Q: The target is a bacterial cold shock domain-containing protein.

Target sequence: MTGTIKTLRTEKGFGFISDGAGQEYFFHQSAIYGEGIDKLREGDSVEFDLGAAGPKGPRAENVRRTST

Starting antibody Fv, numbered sequentially along each chain: VH: QVQLQQPGAELVKPGASVKLSCKASGYTFTSYLINWVKQRPGQGLEWIGNVIPANGATNYNEKFKNKATLTVDTSSSTAYMQLSSLTSDDSAFYYCVRLLNTYLDYWGQGTLVTVSA VL: EIVMTQAAPSVPVTPGESVSISCRSSKSLLEDDGNINLNWFLQRPGQSPQLLIYRASNRFSGVPDRFSGSGSETAFTLRTSRVEAEDVGVYYCMQISDESATFGSGTKLELK

Here is the predicted structure of the unmutated complex.
Amino acid sequence: MTGTIKTLRTEKGFGFISDGAGQEYFFHQSAIYGEGIDKLREGDSVEFDLGAAGPKGPRAENVRRTST
Amino acid sequence: QVQLQQPGAELVKPGASVKLSCKASGYTFTSYLINWVKQRPGQGLEWIGNVIPANGATNYNEKFKNKATLTVDTSSSTAYMQLSSLTSDDSAFYYCVRLLNTYLDYWGQGTLVTVSA
Amino acid sequence: EIVMTQAAPSVPVTPGESVSISCRSSKSLLEDDGNINLNWFLQRPGQSPQLLIYRASNRFSGVPDRFSGSGSETAFTLRTSRVEAEDVGVYYCMQISDESATFGSGTKLELK
């Protein structure tokens, strides 16, 4: 899946990805593939997978920036 | 105008199964989870479970794991809940509800299931 | 499992009064991301529930500004500053977490 980093709380180790339809996907810094949370910025384009679903819905996993 | 359209009533016999439908319109069906909620007449609300239309993955309240089966047909933008081995305790309103982020923003009108011999 | 308690099963009101409805959770609803996923619904007679308040204090689109929500980790309040006849019905609180989704038992707002 693709989306845009909407909110980034680097000091707390998490963020949210927007899919452009109004959905936001939580991700923990441990879900970032490669470079870590310090290399992400709000507005970055990312790819991600849907993690395990719970009552709140899935979190984002395997989050990485796309080359654009 | 987001709509979740449900049939008004189903009359079923004890021991049978019923498959309830929830037809979505006015939004991209695969972008939002569909939740199901039970309400016995004059009583409170119970969360049954949800389904991710994009991949069919489900999550159930443990109380309903052996009672309800949640599915989707993305080609018709329709969510389904099958209730099995019906008893009088299953007589209730059943709502389908869209999940946006962490809140249930649009509710169907509900289907009244009546289990009667 | 998180139990949601609404201690008052009903609240009698006169139109024009201000009213508060309470809800308590058995565990803190404050999540690591700073969100509190507590929602409030109104079910009018003969209707399905409708969302009023999400994340404890945010009014959903189209909800009159006389409705407000407040609260902390385990104790939450829905207020309406001036009750109207259309506000009659049953009010439910609900939590949603990674573990469960549970409703309170409901509080019926009745005209005196």
């Amino acid at each position: 899946m693709t989306g845009t980093i909407k909110t980034l709380r680097t000091e707390k180790g998490f963020g949210f990805i927007s899919d452009g339809a109004g959905q936001e996907y939580f991700f923990h810094q441990s879900a970032i593939y490669g470079e870590g949370i310090d290399k992400l910025r709000e507005g970055d384009s990312v790819e991600f997978d849907l993690g395990a679903a719970g009552p709140k819905g899935p979190r984002a996993e395997n989050v990485r920036r796309t080359s654009t | 105008q987001v709509q979740l359209q449900q049939p008004g009533a189903e009359l079923v016999k004890p021991g049978a199964s019923v498959k309830l439908s929830c037809k979505a319109s006015g939004y991209t069906f695969t972008s939002y989870l569909i939740n199901w909620v039970k309400q016995r007449p004059g009583q409170g609300l119970e969360w049954i479970g949800n389904v991710i239309p994009a991949n069919g993955a489900t999550n159930y309240n443990e109380k309903f794991k052996n009672k309800a089966t949640l599915t989707v047909d993305t080609s018709s933008s329709t969510a389904y809940m099958q209730l099995s081995s019906l008893t009088s305790d299953d007589s209730a309103f059943y709502y389908c509800v869209r999940l946006l982020n962490t809140y249930l923003d649009y509710w169907g009108q509900g289907t009244l299931v009546t289990v009667s011999a | 499992e998180i139990v949601m308690t609404q201690a008052a099963p009903s609240v009698p009101v006169t139109p024009g009064e201000s009213v508060s409805i309470s809800c308590r959770s058995s565990k803190s609803l404050l999540e690591d991301d700073g969100n509190i996923n507590l929602n409030w619904f109104l079910q009018r007679p003969g209707q399905s529930p409708q969302l009023l308040i999400y994340r404890a204090s945010n009014r959903f689109s189209g909800v009159p500004d006389r409705f407000s929500g407040s609260g902390s980790e385990t104790a939450f309040t829905l207020r309406t500053s001036r009750v109207e006849a259309e506000d009659v019905g049953v009010y439910y609180c609900m939590q949603i977490s990674d573990e469960s989704a549970t409703f309170g038992s409901g509080t019926k707002l009745e005209l005196k």

A: All structures and binding outcomes here come from computation, not measurement.

Q: What does L:p.Asp33Asn do in the light chain's CDR-L1?

A: Predicted affinity decreases. L:Asp33 rests against target Phe14, Phe16 and Phe26, whereas asparagine keeps only Phe14. The two are similar in shape, so the charge may help position this loop.

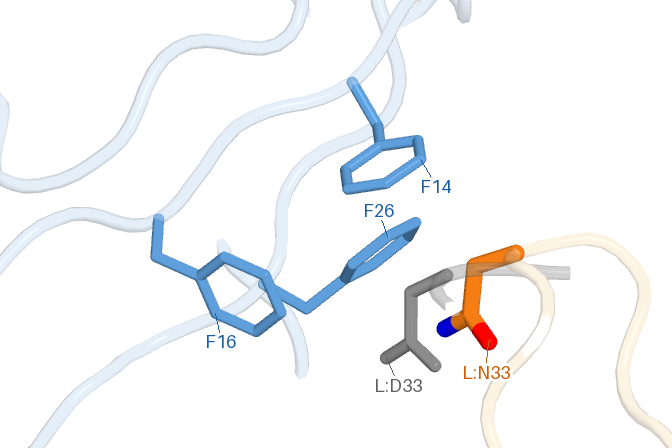
L:p.Asp33Asn beside target Phe14, Phe16 and Phe26, with the old side chain gray, the new one orange and target residues blue. Here and below, any dashes link polar atoms that lie close in one sampled model; the text goes by what most predictions agree on, which may be fewer bonds.

Q: What about L:p.Ile96Val with L:p.Asp98Glu, in CDR-L3?

A: Predicted affinity holds about steady. Valine retains isoleucine's contacts with target Pro55 and Lys56, and glutamate retains the salt bridges to target Lys56 and Arg59, as suits such conservative swaps. The starting design remains the incumbent.

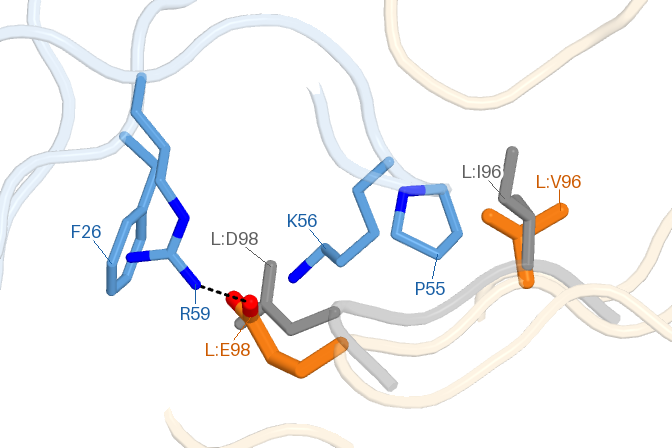
L:p.Ile96Val and L:p.Asp98Glu with target Phe26, Pro55, Lys56 and Arg59.

Q: How does L:p.Asp32Asn with L:p.Ser97Thr fare?

A: It decreases predicted affinity. L:Asp32 only grazes target Phe14, and L:Ser97 target Pro55 and Lys56. The mutant cannot be placed reliably, and those faint contacts do not explain why.

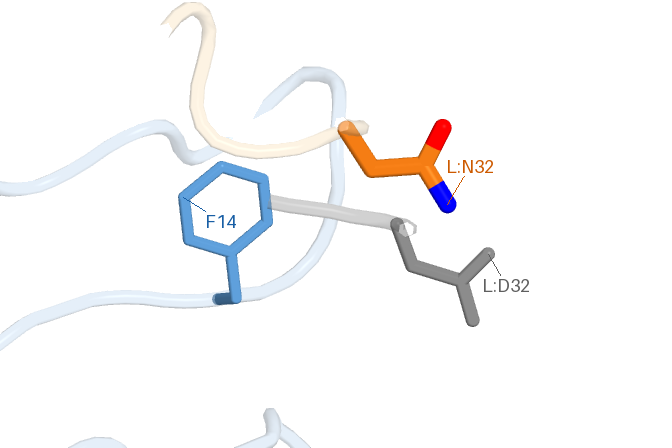
L:p.Asp32Asn near target Phe14.

Q: And L:p.Asn37Ala with L:p.Ser100Met?

A: Predicted affinity decreases sharply. The original residues just brush target Lys56 and Pro55, respectively, and no dependable binding mode emerges for the mutant. Methionine may crowd the proline, but the mutations are not separated here.

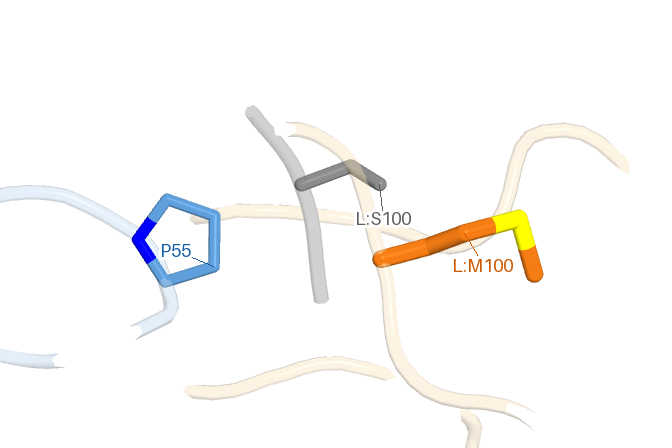
L:p.Ser100Met near target Pro55.

Q: In the heavy chain, what follows from H:p.Thr102Glu?

A: A large decrease in predicted affinity. In CDR-H3, H:Thr102 lies against target Lys56; the glutamate's placement is uncertain. That lysine already pairs with L:Glu31 and L:Asp98, so another, longer acid may be hard to accommodate.

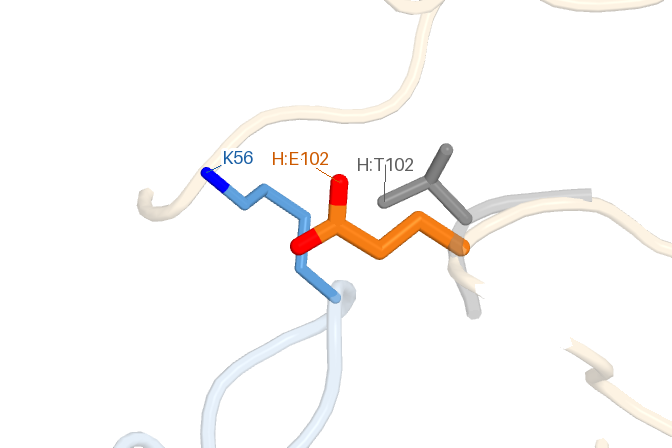
H:p.Thr102Glu at target Lys56, overlaid on the earlier design's pose.

Q: What does H:p.Asn50Tyr do in CDR-H2?

A: Predicted affinity decreases steeply. H:Asn50 hydrogen-bonds to the backbone of target Gly54 and Pro55, while the mutant has no trustworthy pose. A bulky ring probably cannot replace a small amide so close to the target's loop.

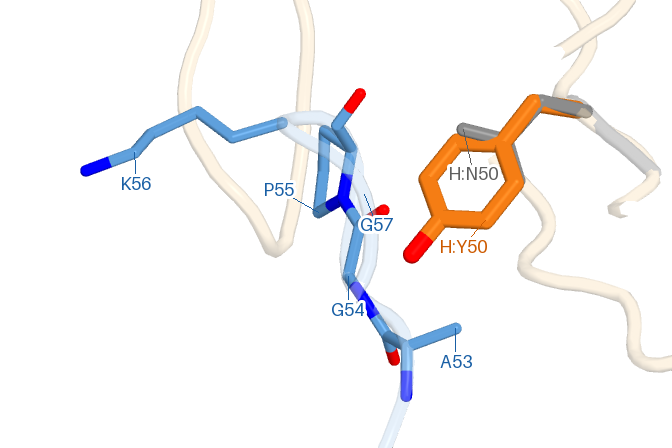
H:p.Asn50Tyr by target Ala53 through Gly57, overlaid on the earlier design's pose.

Q: What about H:p.Leu100Phe with L:p.Asp98Glu?

A: Predicted affinity increases, making this mutant the incumbent. In CDR-H3, leucine touches target Gln23, and phenylalanine covers Gly22 too, plausibly because glycine leaves room for a flat ring. L:Glu98 keeps the salt bridge to target Arg59 and still touches Lys56, though without that bridge. Neither mutation is tested alone, so they share the credit.

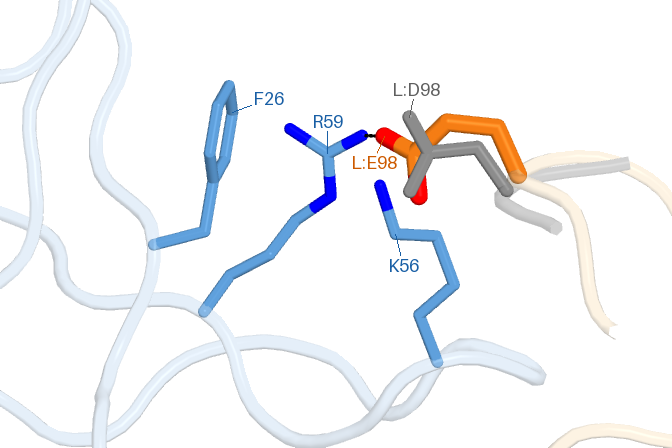
L:p.Asp98Glu with target Phe26, Lys56 and Arg59.

Q: On that incumbent, what does L:p.Asn37Gly do?

A: Predicted affinity is essentially unchanged. The asparagine's faint contact with target Lys56 disappears, while L:Asp33 gains a salt bridge to that lysine. The side chain looks dispensable, which points suspicion at methionine in the earlier pair.

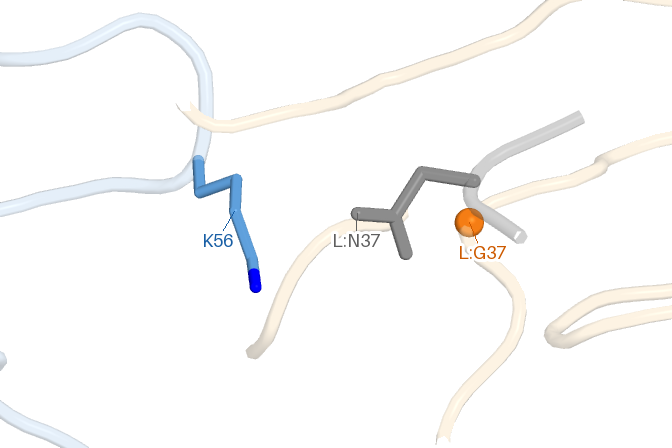
L:p.Asn37Gly near target Lys56.

Q: And H:p.Leu33Tyr with H:p.Asn50Tyr?

A: There is a large decrease in predicted affinity. H:Leu33, in CDR-H1, sits against target Gly57 and Pro58, and H:Asn50 bonds to the target's Gly54 backbone; the mutant's pose is unresolved. H:p.Asn50Tyr is damaging alone, so this says little about H:Tyr33.

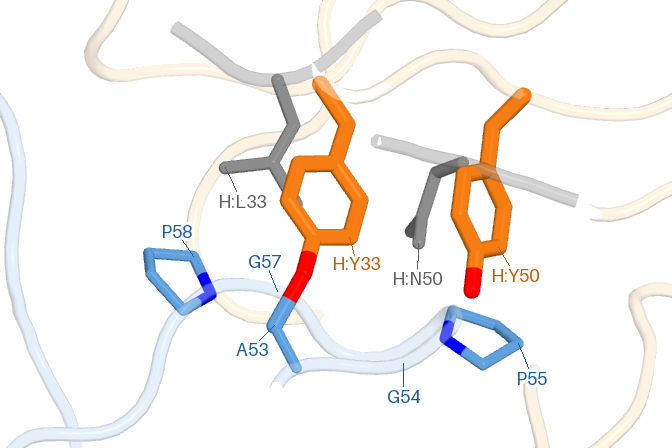
H:p.Leu33Tyr and H:p.Asn50Tyr with target Ala53, Gly54, Pro55, Gly57 and Pro58.

Q: How does H:p.Ala57Ser with H:p.Leu99Ser compare?

A: Predicted affinity decreases. H:Ser57, in CDR-H2, turns a marginal contact into packing against target Ala52 and a hydrogen bond to Ala53's backbone. In CDR-H3, H:Ser99 loses leucine's light contacts with target Gln23 and Pro55 through Gly57. Losing that hydrophobic bulk may outweigh the new bond.

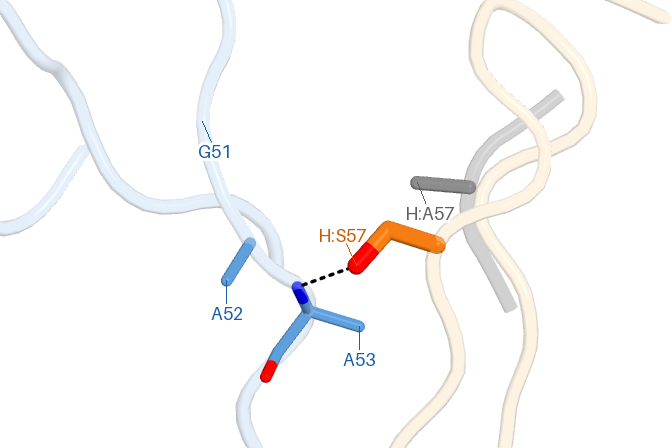
H:p.Ala57Ser beside target Gly51, Ala52 and Ala53.

Q: What about H:p.Phe100His with L:p.Asp33Val?

A: Together they decrease predicted affinity. Histidine only skims target Gly22 and Gln23, which phenylalanine covers. Valine keeps target Phe14 and adds Phe26, but, like asparagine there, lacks the charge. Either change could be responsible.

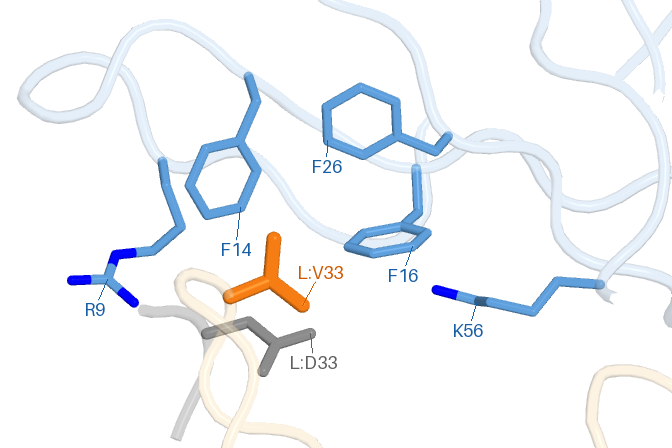
L:p.Asp33Val with target Arg9, Phe14, Phe16, Phe26 and Lys56.

Q: What happens with H:p.Ile52Arg and L:p.Ser100Asp?

A: Predicted affinity decreases greatly. H:Ile52, in CDR-H2, nestles against target Leu50, Ala53 and Pro58, and L:Ser100 grazes Pro55. The mutant finds no reliable pose, perhaps because both mutations bring charge to nonpolar surfaces.

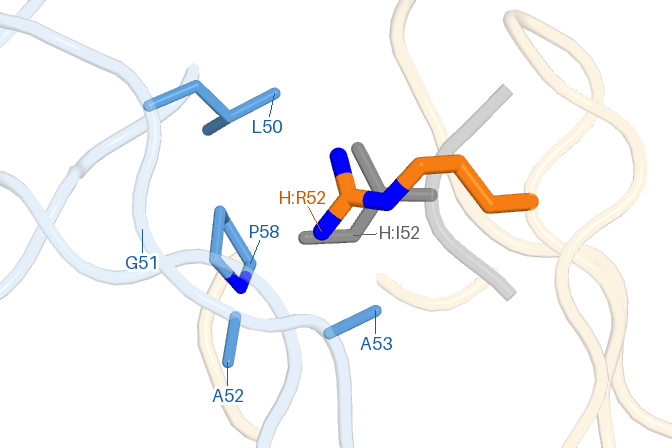
H:p.Ile52Arg with target Leu50 through Ala53 and Pro58.

Q: And H:p.Asn59Phe, in CDR-H2?

A: It increases predicted affinity and becomes the incumbent. Asparagine contacts target Ala53 and Gly54; phenylalanine extends this to Pro55, and H:Asn50 regains its bond to that proline's backbone. An aromatic face likely suits this stretch of small, nonpolar residues.

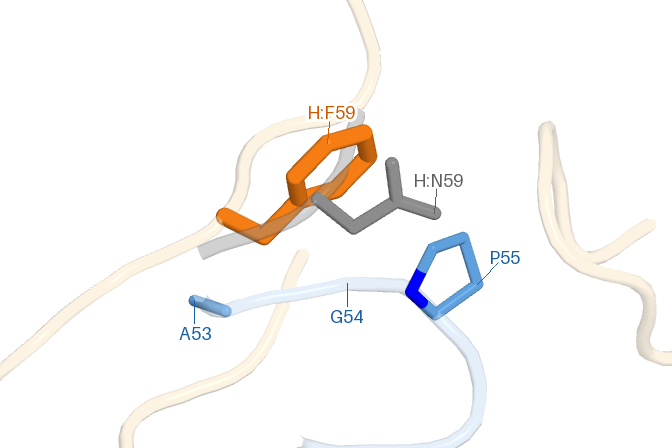
H:p.Asn59Phe against target Ala53, Gly54 and Pro55.

Q: What does L:p.Glu31Gln with L:p.Ala101Ile do?

A: Predicted affinity hardly moves, so the incumbent stays. In CDR-L1, the salt bridge to target Lys56 becomes a hydrogen bond, apparently an adequate substitute. In CDR-L3, isoleucine, like alanine, scarcely reaches target Pro55.

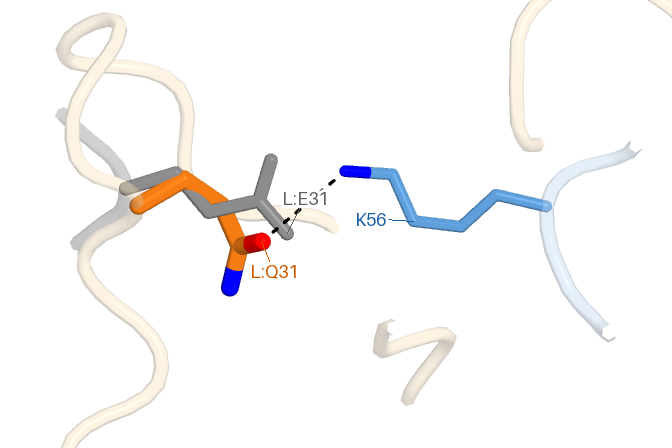
L:p.Glu31Gln beside target Lys56.

Q: What about H:p.Tyr32Asn with L:p.Gly34Tyr?

A: Predicted affinity increases, and both mutations carry forward. In CDR-H1, H:Asn32 hydrogen-bonds to target Gln23, which the tyrosine only brushes. H:Asn101 also gains a bond to Gln23, while H:Ser31 and H:Phe100 lose their contacts with it. In CDR-L1, where glycine makes no steady contact, L:Tyr34 leans on target Lys12 and Phe14 and hydrogen-bonds to the lysine. Both sites plausibly help, but their shares are unknown.

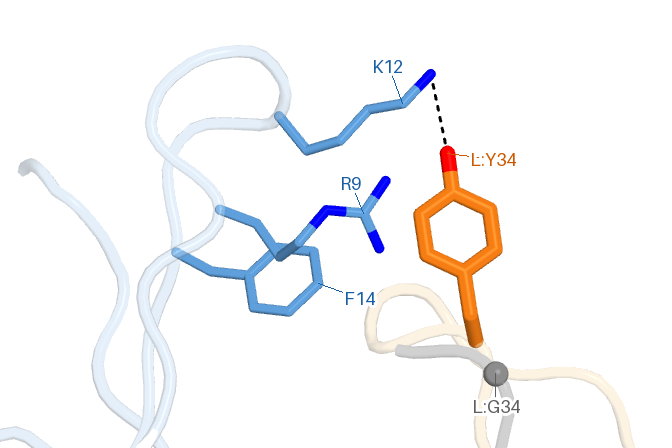
L:p.Gly34Tyr with target Arg9, Lys12 and Phe14.

Q: And L:p.Glu31Gln alone, on this incumbent?

A: Predicted affinity stays much the same, so the mutation is not kept. A hydrogen bond again replaces the salt bridge to target Lys56. L:Asp33 also loses its bridge to that lysine, while L:Asp32 gains one to target Arg59. A polar partner at L:31 seems sufficient.

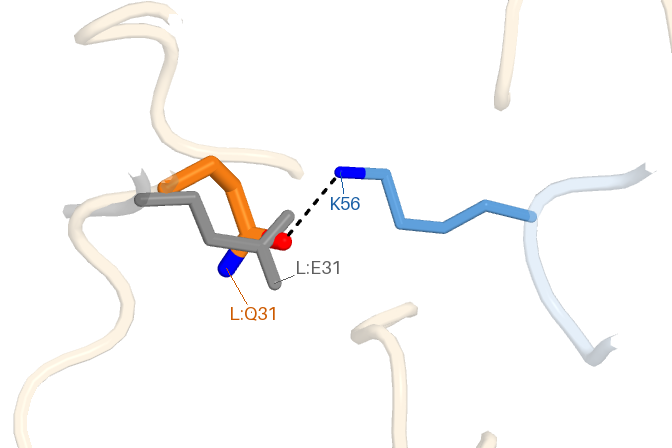
L:p.Glu31Gln next to target Lys56.

Q: Which design is best overall?

A: The one carrying H:p.Tyr32Asn, H:p.Asn59Phe, H:p.Leu100Phe, L:p.Gly34Tyr and L:p.Asp98Glu. Its predicted affinity is far above the start's, and its interface is confidently modelled.

Final sequence: VH: QVQLQQPGAELVKPGASVKLSCKASGYTFTSNLINWVKQRPGQGLEWIGNVIPANGATFYNEKFKNKATLTVDTSSSTAYMQLSSLTSDDSAFYYCVRLFNTYLDYWGQGTLVTVSA VL: EIVMTQAAPSVPVTPGESVSISCRSSKSLLEDDYNINLNWFLQRPGQSPQLLIYRASNRFSGVPDRFSGSGSETAFTLRTSRVEAEDVGVYYCMQISEESATFGSGTKLELK

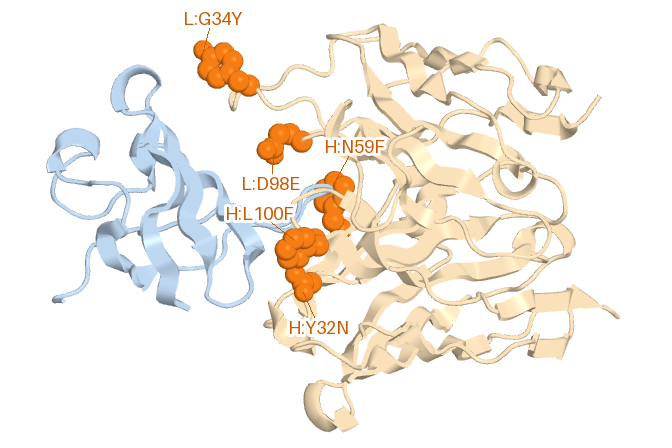
The final complex, target pale blue and binder pale orange, with side chains that differ from the start as orange spheres.

Q: What does this target want from a binder?

A: The predictions favor nonpolar cover for the target loop from Ala53 to Pro58, supplied by H:Leu33, H:Trp47, H:Ile52, H:Phe59, H:Leu99 and L:Ile96, with the small H:Asn50 bonding to its backbone. Target Lys56 and Arg59 suit acids at L:33 and L:98, while L:31 can be glutamate or glutamine.

Around target Gly22 to Glu24, the favored design has a ring at H:100 and hydrogen-bonding amides at H:32 and H:101. At target Lys12 and Phe14, it has L:Tyr34. Only H:Phe59 earns its gain in isolation.

The predictions argue against tyrosine at H:50, glutamate at H:102 and removing the charge at L:33. Less certainly, since these changes come in pairs, they disfavor charge at H:52, a small polar residue at H:99, and bulk or charge at L:100.